# How a nanobody reads one face of a winged helix-turn-helix domain

The landmark of this site is a tyrosine on a helix of the target, an exposed aromatic ring with an arginine close by on the same face. The target is an ArnR1-like winged helix-turn-helix domain-containing protein, and winged helix-turn-helix domains are best known for binding DNA. The binder is a nanobody, which meets the target through three loops, CDR1, CDR2 and CDR3. Everything below, structures and binding outcomes alike, was computed from predicted interfaces; none of it has been measured.

Target sequence: MPELEKELLTTTGRLLLFLGRSGGLATFTDVRRVIGSQIYYALKQAITLGLVVEEEEGRRIRLTERGRILAECLARCF

Starting nanobody: QVQLQESGGGLVQAGGSLRLSCAASGRTSSIFAMGWFRQAPGTEREFVAAIETRFGDTYYADSVKGRFTISIDKAKNTVYLQMNSLKPEDTAVYYCAAVRSIADLDNWNYWGQGTQVTVSS

Numbering runs sequentially along each chain, so the nanobody numbers are not from an antibody scheme.

The tyrosine is target Tyr40, and the arginine is target Arg32. In the starting model, binder Phe32, Glu52, Asp57 and Tyr59 all touched Tyr40, while Phe55 lay across target Phe28, Thr29 and Arg32. On the CDR3 side, binder Ile102 sat among target Leu43, Lys44 and Ile47, and Asp106 paired with Lys44. Each variant below was built on the baseline, meaning the best design up to that point.

## The CDR3 edge beside Glu54

The first variant was S101Q, in CDR3. Ser101 made only slight contact with target Glu54, a strand residue at the edge of the site. With this replacement, the complex was predicted to form more readily, so S101Q became part of the baseline. Gln101 now lay against Glu54, and the neighbouring Ile102 picked up contact with Tyr40. A plausible reason is that glutamine is longer than serine and still polar, which suits an acidic neighbour.

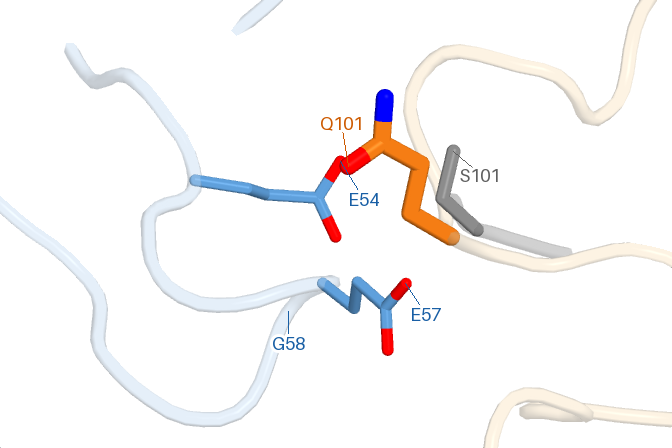
Close-up of S101Q, with the old side chain in gray, the new one in orange and target residues Glu54, Glu57 and Gly58 in blue. The close-ups each come from a single predicted structure, whose polar contacts are dashed; only those that persist from model to model count as bonds in the text.

## The CDR2 and CDR1 surface over Phe28, Arg32 and Tyr40

Next came F55D/Q101S, which replaced a CDR2 aromatic and returned position 101 to serine. Phe55 had covered Phe28, Thr29 and Arg32, and Gln101 had touched Glu54. The F55D/Q101S variant was predicted to bind far less strongly, and the baseline stayed as it was. The model gave no reliable placement for the pair, so there were no new contacts to read. Losing the ring and the longer glutamine may both have hurt, but the two effects can't be separated.

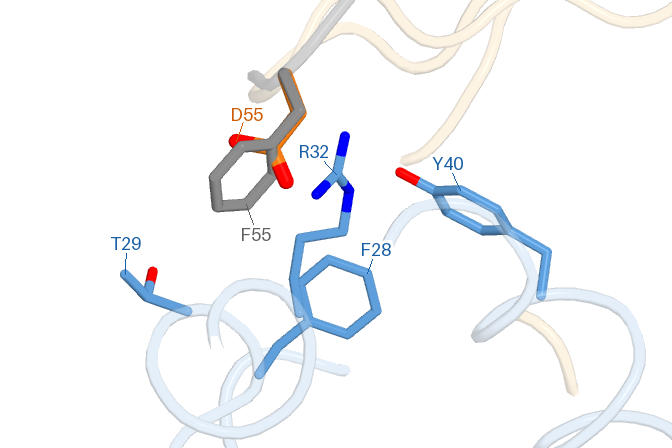
Close-up of F55D laid onto the earlier design's pose, with target residues Phe28, Thr29, Arg32 and Tyr40.

D57R turned to the CDR2 acid. Asp57 had formed a salt bridge with Arg32, along with a hydrogen bond and packing to Tyr40. From what the model said, D57R likely diminished binding, and by a wide margin, so Asp57 was kept. No trustworthy pose came out, but the likely problem is simple: the replacement set a positive charge near the target's own arginine.

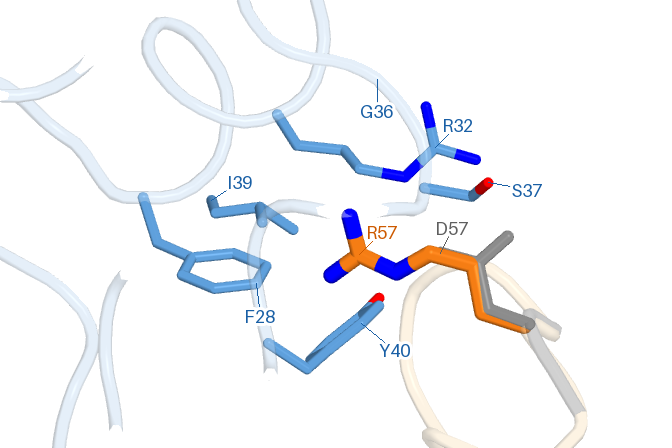
Close-up of D57R laid onto the earlier design's pose, with target residues including Arg32, Ser37 and Tyr40.

D57K placed the other long basic side chain at the same position, again giving up the Arg32 salt bridge and the Tyr40 contacts. By prediction, this variant engaged the target far less strongly than the baseline did, and it was dropped. The interface could not be modelled with confidence here either. Lysine differs from arginine in shape but shares its charge, so repulsion from Arg32 remains the natural inference.

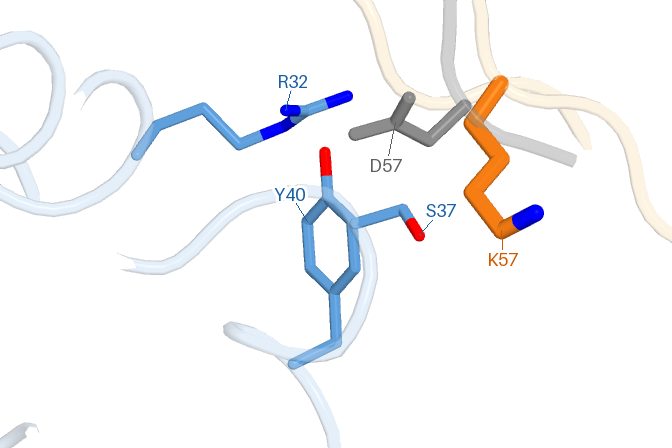
Close-up of D57K, with target residues Arg32, Ser37 and Tyr40.

F55W/D106Y changed CDR2 and CDR3 together. Phe55 still covered Phe28, Thr29 and Arg32 in the baseline, and Asp106 held a salt bridge with Lys44. The predicted effect of F55W/D106Y was that binding got much weaker, and neither replacement was carried forward. No dependable contacts were modelled. Tyrosine cannot replace the charge of Asp106, which may account for part of the loss; whether the larger tryptophan also did harm is unresolved.

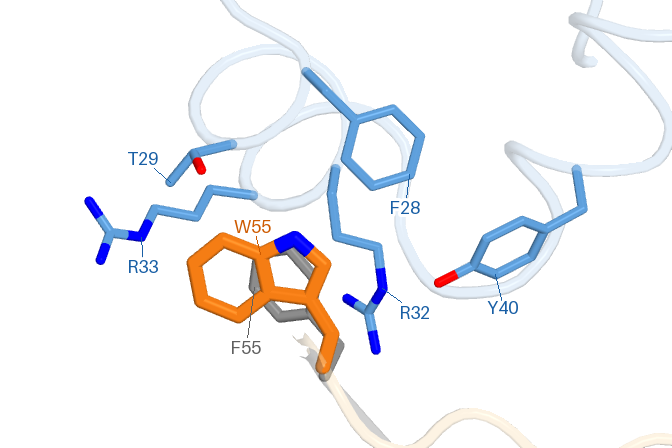
Close-up of F55W laid onto the earlier design's pose, with target residues including Phe28, Thr29, Arg32 and Tyr40.

F32P moved to CDR1, where Phe32 had packed against both Phe28 and Tyr40. With proline there, the complex was predicted to form far less readily, and the baseline kept its phenylalanine. The model offered no firm pose. Proline has no aromatic ring to set against those two target rings, which is the likeliest reason.

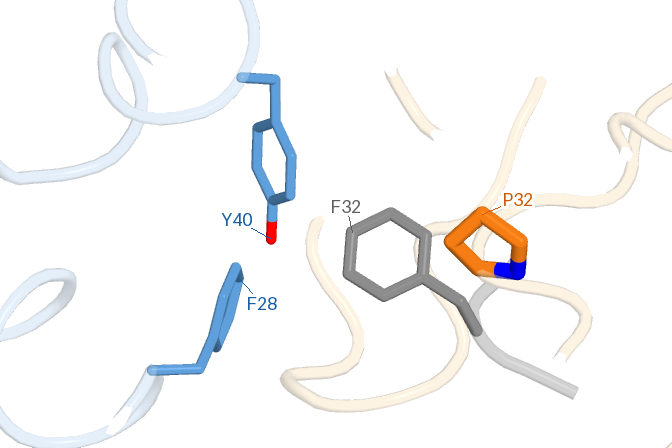
Close-up of F32P, with target residues Phe28 and Tyr40.

F32V put a smaller, still greasy side chain at the same position, in place of the ring that touched Phe28 and Tyr40. The F32V variant was expected to bind much less strongly, and it was set aside. Once more there was no placement worth interpreting. Valine is hydrophobic, so hydrophobicity alone was apparently not enough; the size and aromatic character of phenylalanine seem to matter.

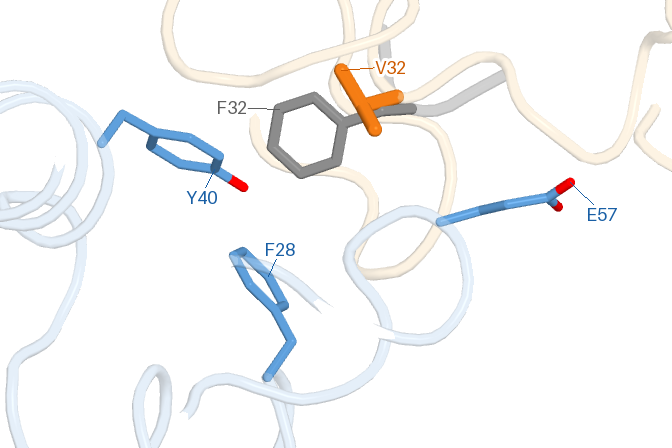
Close-up of F32V, with target residues Phe28, Tyr40 and Glu57.

D57Y went back to the CDR2 acid, this time with a neutral aromatic in place of the residue that paired with Arg32 and bonded to Tyr40. From what the model said, D57Y likely diminished binding, again severely, so the aspartate stayed. The predicted arrangement was too uncertain to read. Tyrosine brings no repulsive charge, but it cannot form the salt bridge either, which suggests that the negative charge itself was needed.

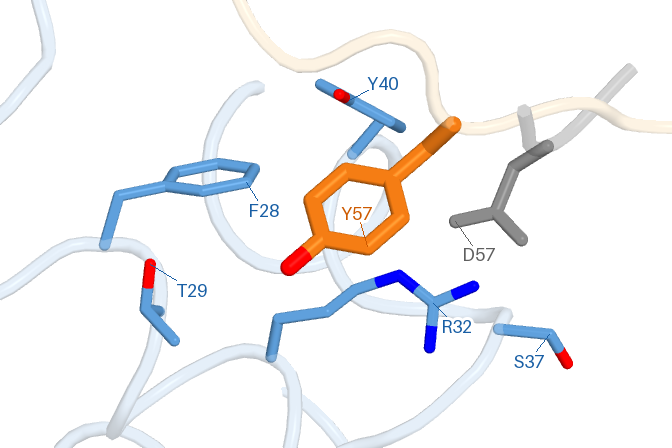
Close-up of D57Y, with target residues Phe28, Thr29, Arg32, Ser37 and Tyr40.

## CDR2 between Arg32 and Tyr40

E52A/F55E removed one CDR2 acid and introduced another. Glu52 had hydrogen-bonded to Tyr40 and packed on it; Phe55 had packed on Phe28, Thr29 and Arg32. As computed, this variant engaged the target far more strongly than the baseline did, and both replacements were carried forward. Ala52 still touched Tyr40, while Glu55 formed a salt bridge with Arg32 and kept contact with Phe28. Binder Arg54 let go of Phe28, packed on target Arg59 and hydrogen-bonded to the backbone of Glu57. The new charge pairing is the likeliest source of the gain, though the share owed to E52A is unknown.

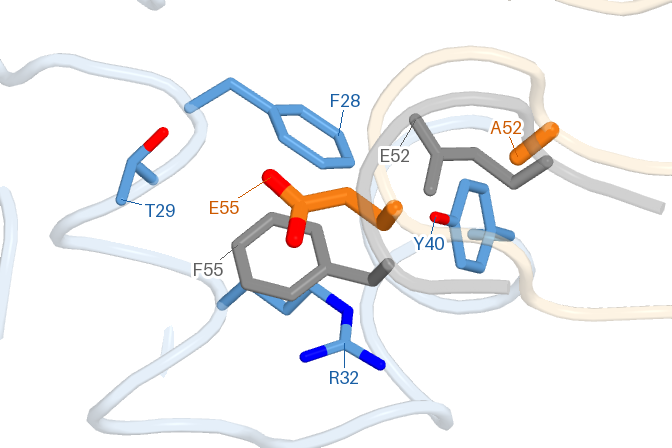
Close-up of E52A/F55E, with target residues Phe28, Thr29, Arg32 and Tyr40.

Y59F took a single hydroxyl group off a CDR2 ring. Tyr59 had hydrogen-bonded to the backbone of target Ser37 and packed on Tyr40. The predicted effect of Y59F was that binding got stronger, and it joined the baseline. Phe59 kept the Tyr40 contact without the Ser37 bond, and binder Ser30 gained a contact with Glu57. Perhaps a purely hydrophobic ring suited this spot better, with the hydrogen bond worth little.

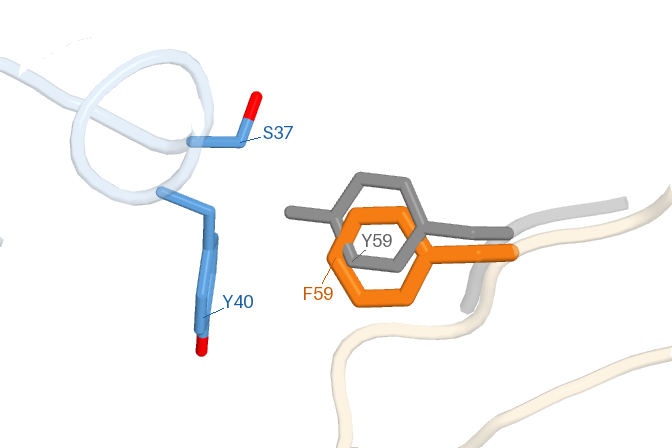
Close-up of Y59F, with target residues Ser37 and Tyr40.

F59L exchanged that ring, whose only contact was Tyr40, for a branched aliphatic side chain. With leucine, the complex was predicted to form less readily, and Phe59 remained. Leu59 had no lasting contact with the target. Ile102 swapped Tyr40 for Phe28 and Glu54, and Asp106 packed on Lys44, but these shifts did not make up the difference. Leucine is greasy but not aromatic, so the lost ring-to-ring contact is a fair explanation.

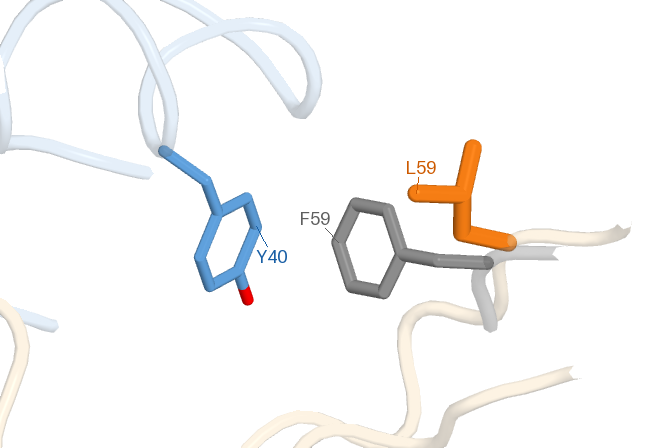
Close-up of F59L, with target residue Tyr40.

## CDR3, CDR1 and the loop at Glu57

A103T enlarged a small CDR3 residue. Ala103 had packed on Ile47, and its backbone had hydrogen-bonded to Glu54. The A103T variant was predicted to bind far less strongly, and alanine was retained. Thr103 still touched Ile47, but the backbone bond to Glu54 was gone, as were the contacts from Gln101 to Glu54, Ser30 to Glu57 and the Ser29 backbone to Arg59. The bulkier side chain may have been too large for so close a contact.

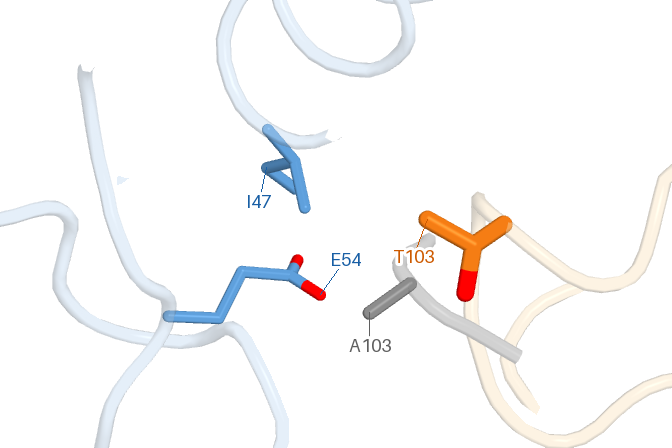
Close-up of A103T, with target residues Ile47 and Glu54.

F32H returned to the CDR1 ring over Phe28 and Tyr40. From what the model said, F32H likely diminished binding by a large amount, and the baseline was unchanged. His32 kept Phe28 but lost Tyr40; elsewhere, Ser30 lost Glu57 and Leu105 lost Lys44. Histidine is aromatic but smaller and more polar than phenylalanine, a likely poor match for these greasy contacts.

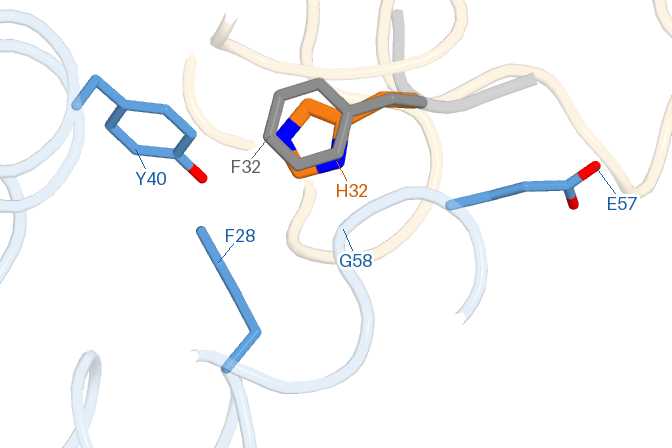
Close-up of F32H, with target residues Phe28, Tyr40, Glu57 and Gly58.

R54Y replaced the CDR2 arginine that hydrogen-bonded to the backbone of Glu57 and packed on Arg59, despite their like charges. By prediction, this variant engaged the target far less strongly than the baseline did, so Arg54 stayed. Tyr54 still packed on Arg59 but made no bond to Glu57, while Ile102 lost Tyr40 and Leu105 lost Lys44. Relieving the like charges evidently did not compensate, and the missing hydrogen bond is the simplest suspect.

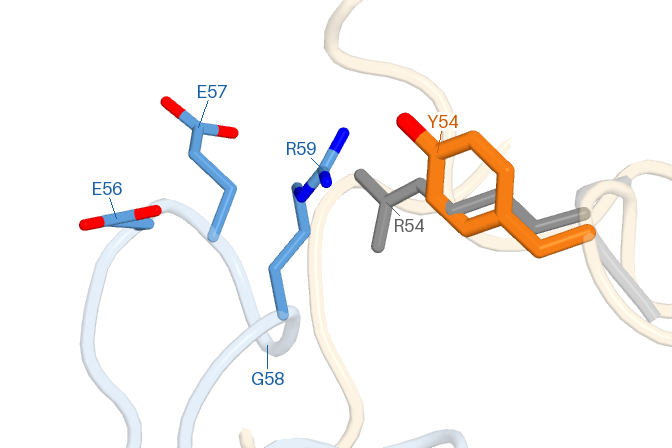
Close-up of R54Y, with target residues Glu56, Glu57, Gly58 and Arg59.

F32V was then repeated on the newer baseline, where Phe32 still packed on Phe28 and Tyr40. The predicted effect of F32V was, again, that binding got much weaker, and it was not kept. This time the pose was readable: Val32 made no stable contact with the target. Arg54 reached Phe28 and Gly58, and Asp57 touched Ser37, but Ser29 and Ser30 lost their contacts with Arg59 and Glu57. Valine was probably too small to fill the space of the ring.

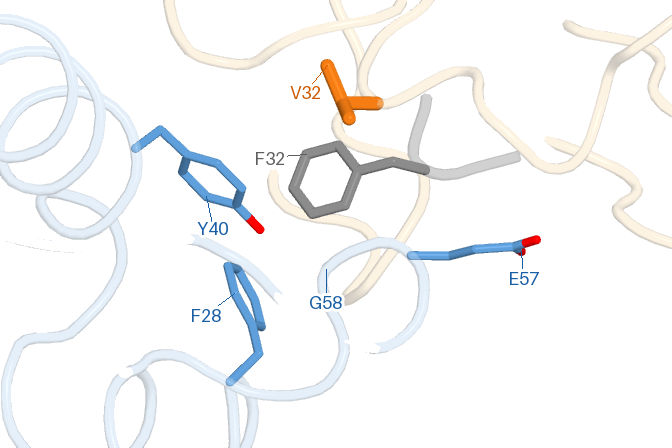
Close-up of F32V on the later baseline, with target residues Phe28, Tyr40, Glu57 and Gly58.

S30T/L105R paired a CDR1 change with a CDR3 one. Ser30 had touched Glu57, and Leu105 had packed on Lys44. With both made, the complex was predicted to form far less readily, and neither was adopted. No reliable pose emerged. Arginine beside Lys44 would put two positive charges together, a likely penalty, but the part played by S30T is unknown.

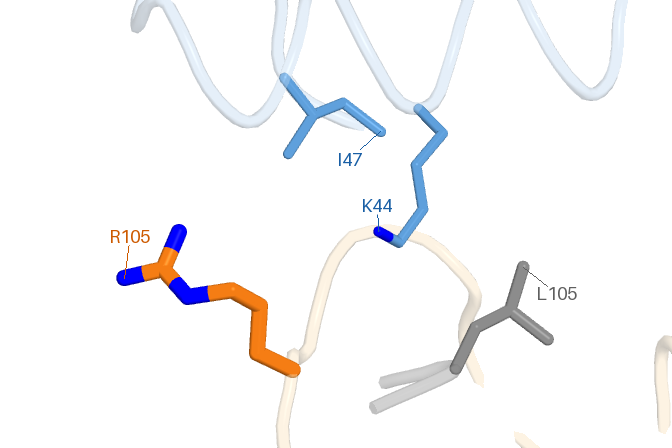
Close-up of L105R laid onto the earlier design's pose, with target residues Lys44 and Ile47.

S30D gave that CDR1 serine, which packed on Glu57, a negative charge. The S30D variant was predicted to bind less strongly, a plain loss but not among the largest, and Ser30 was kept. Asp30 still touched Glu57, now with like charges close together, and binder Arg27 lost its salt bridge to the same glutamate. Repulsion between the two acids fits the result.

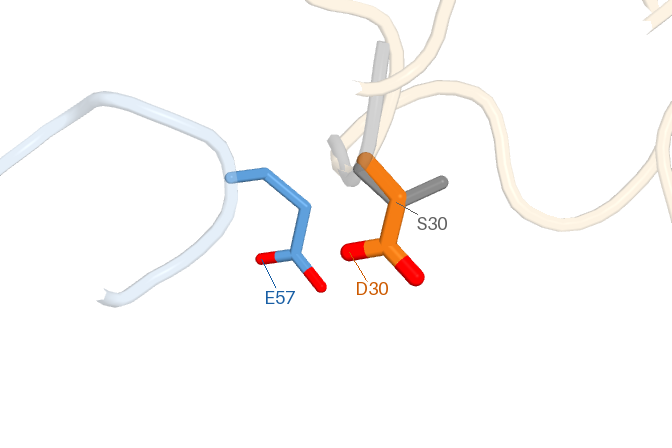
Close-up of S30D, with target residue Glu57.

## The finished interface

The overall best design was therefore the one carrying S101Q, E52A, F55E and Y59F, predicted to bind far more strongly than the starting nanobody.

Final nanobody: QVQLQESGGGLVQAGGSLRLSCAASGRTSSIFAMGWFRQAPGTEREFVAAIATREGDTFYADSVKGRFTISIDKAKNTVYLQMNSLKPEDTAVYYCAAVRQIADLDNWNYWGQGTQVTVSS

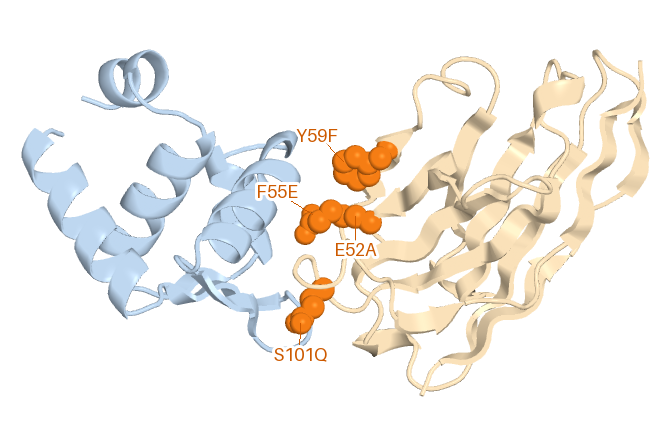
The whole final complex, with the target in pale blue, the binder in pale orange and the side chains that differ from the start as orange spheres.

## What this target wants from a binder

The predictions favored acids facing Arg32. Asp57 was preferred to arginine, lysine and tyrosine alike, so its charge looked essential. Glutamate at 55 looked valuable too, though it was tested only alongside E52A, and the poor showing of aspartate there came with a second change.

Around Phe28 and Tyr40, they favored aromatic, hydrophobic side chains: phenylalanine at 32 over proline, valine or histidine, and phenylalanine at 59 over tyrosine or leucine.

Near the Glu57 loop, they favored arginine at 54 and an uncharged serine at 30; an added acid at 30 is best avoided. In CDR3, they favored glutamine at 101 and a small alanine at 103. Beside Lys44, keeping Asp106 and Leu105 looked prudent, and extra positive charge looked risky, though both positions were changed only in combination.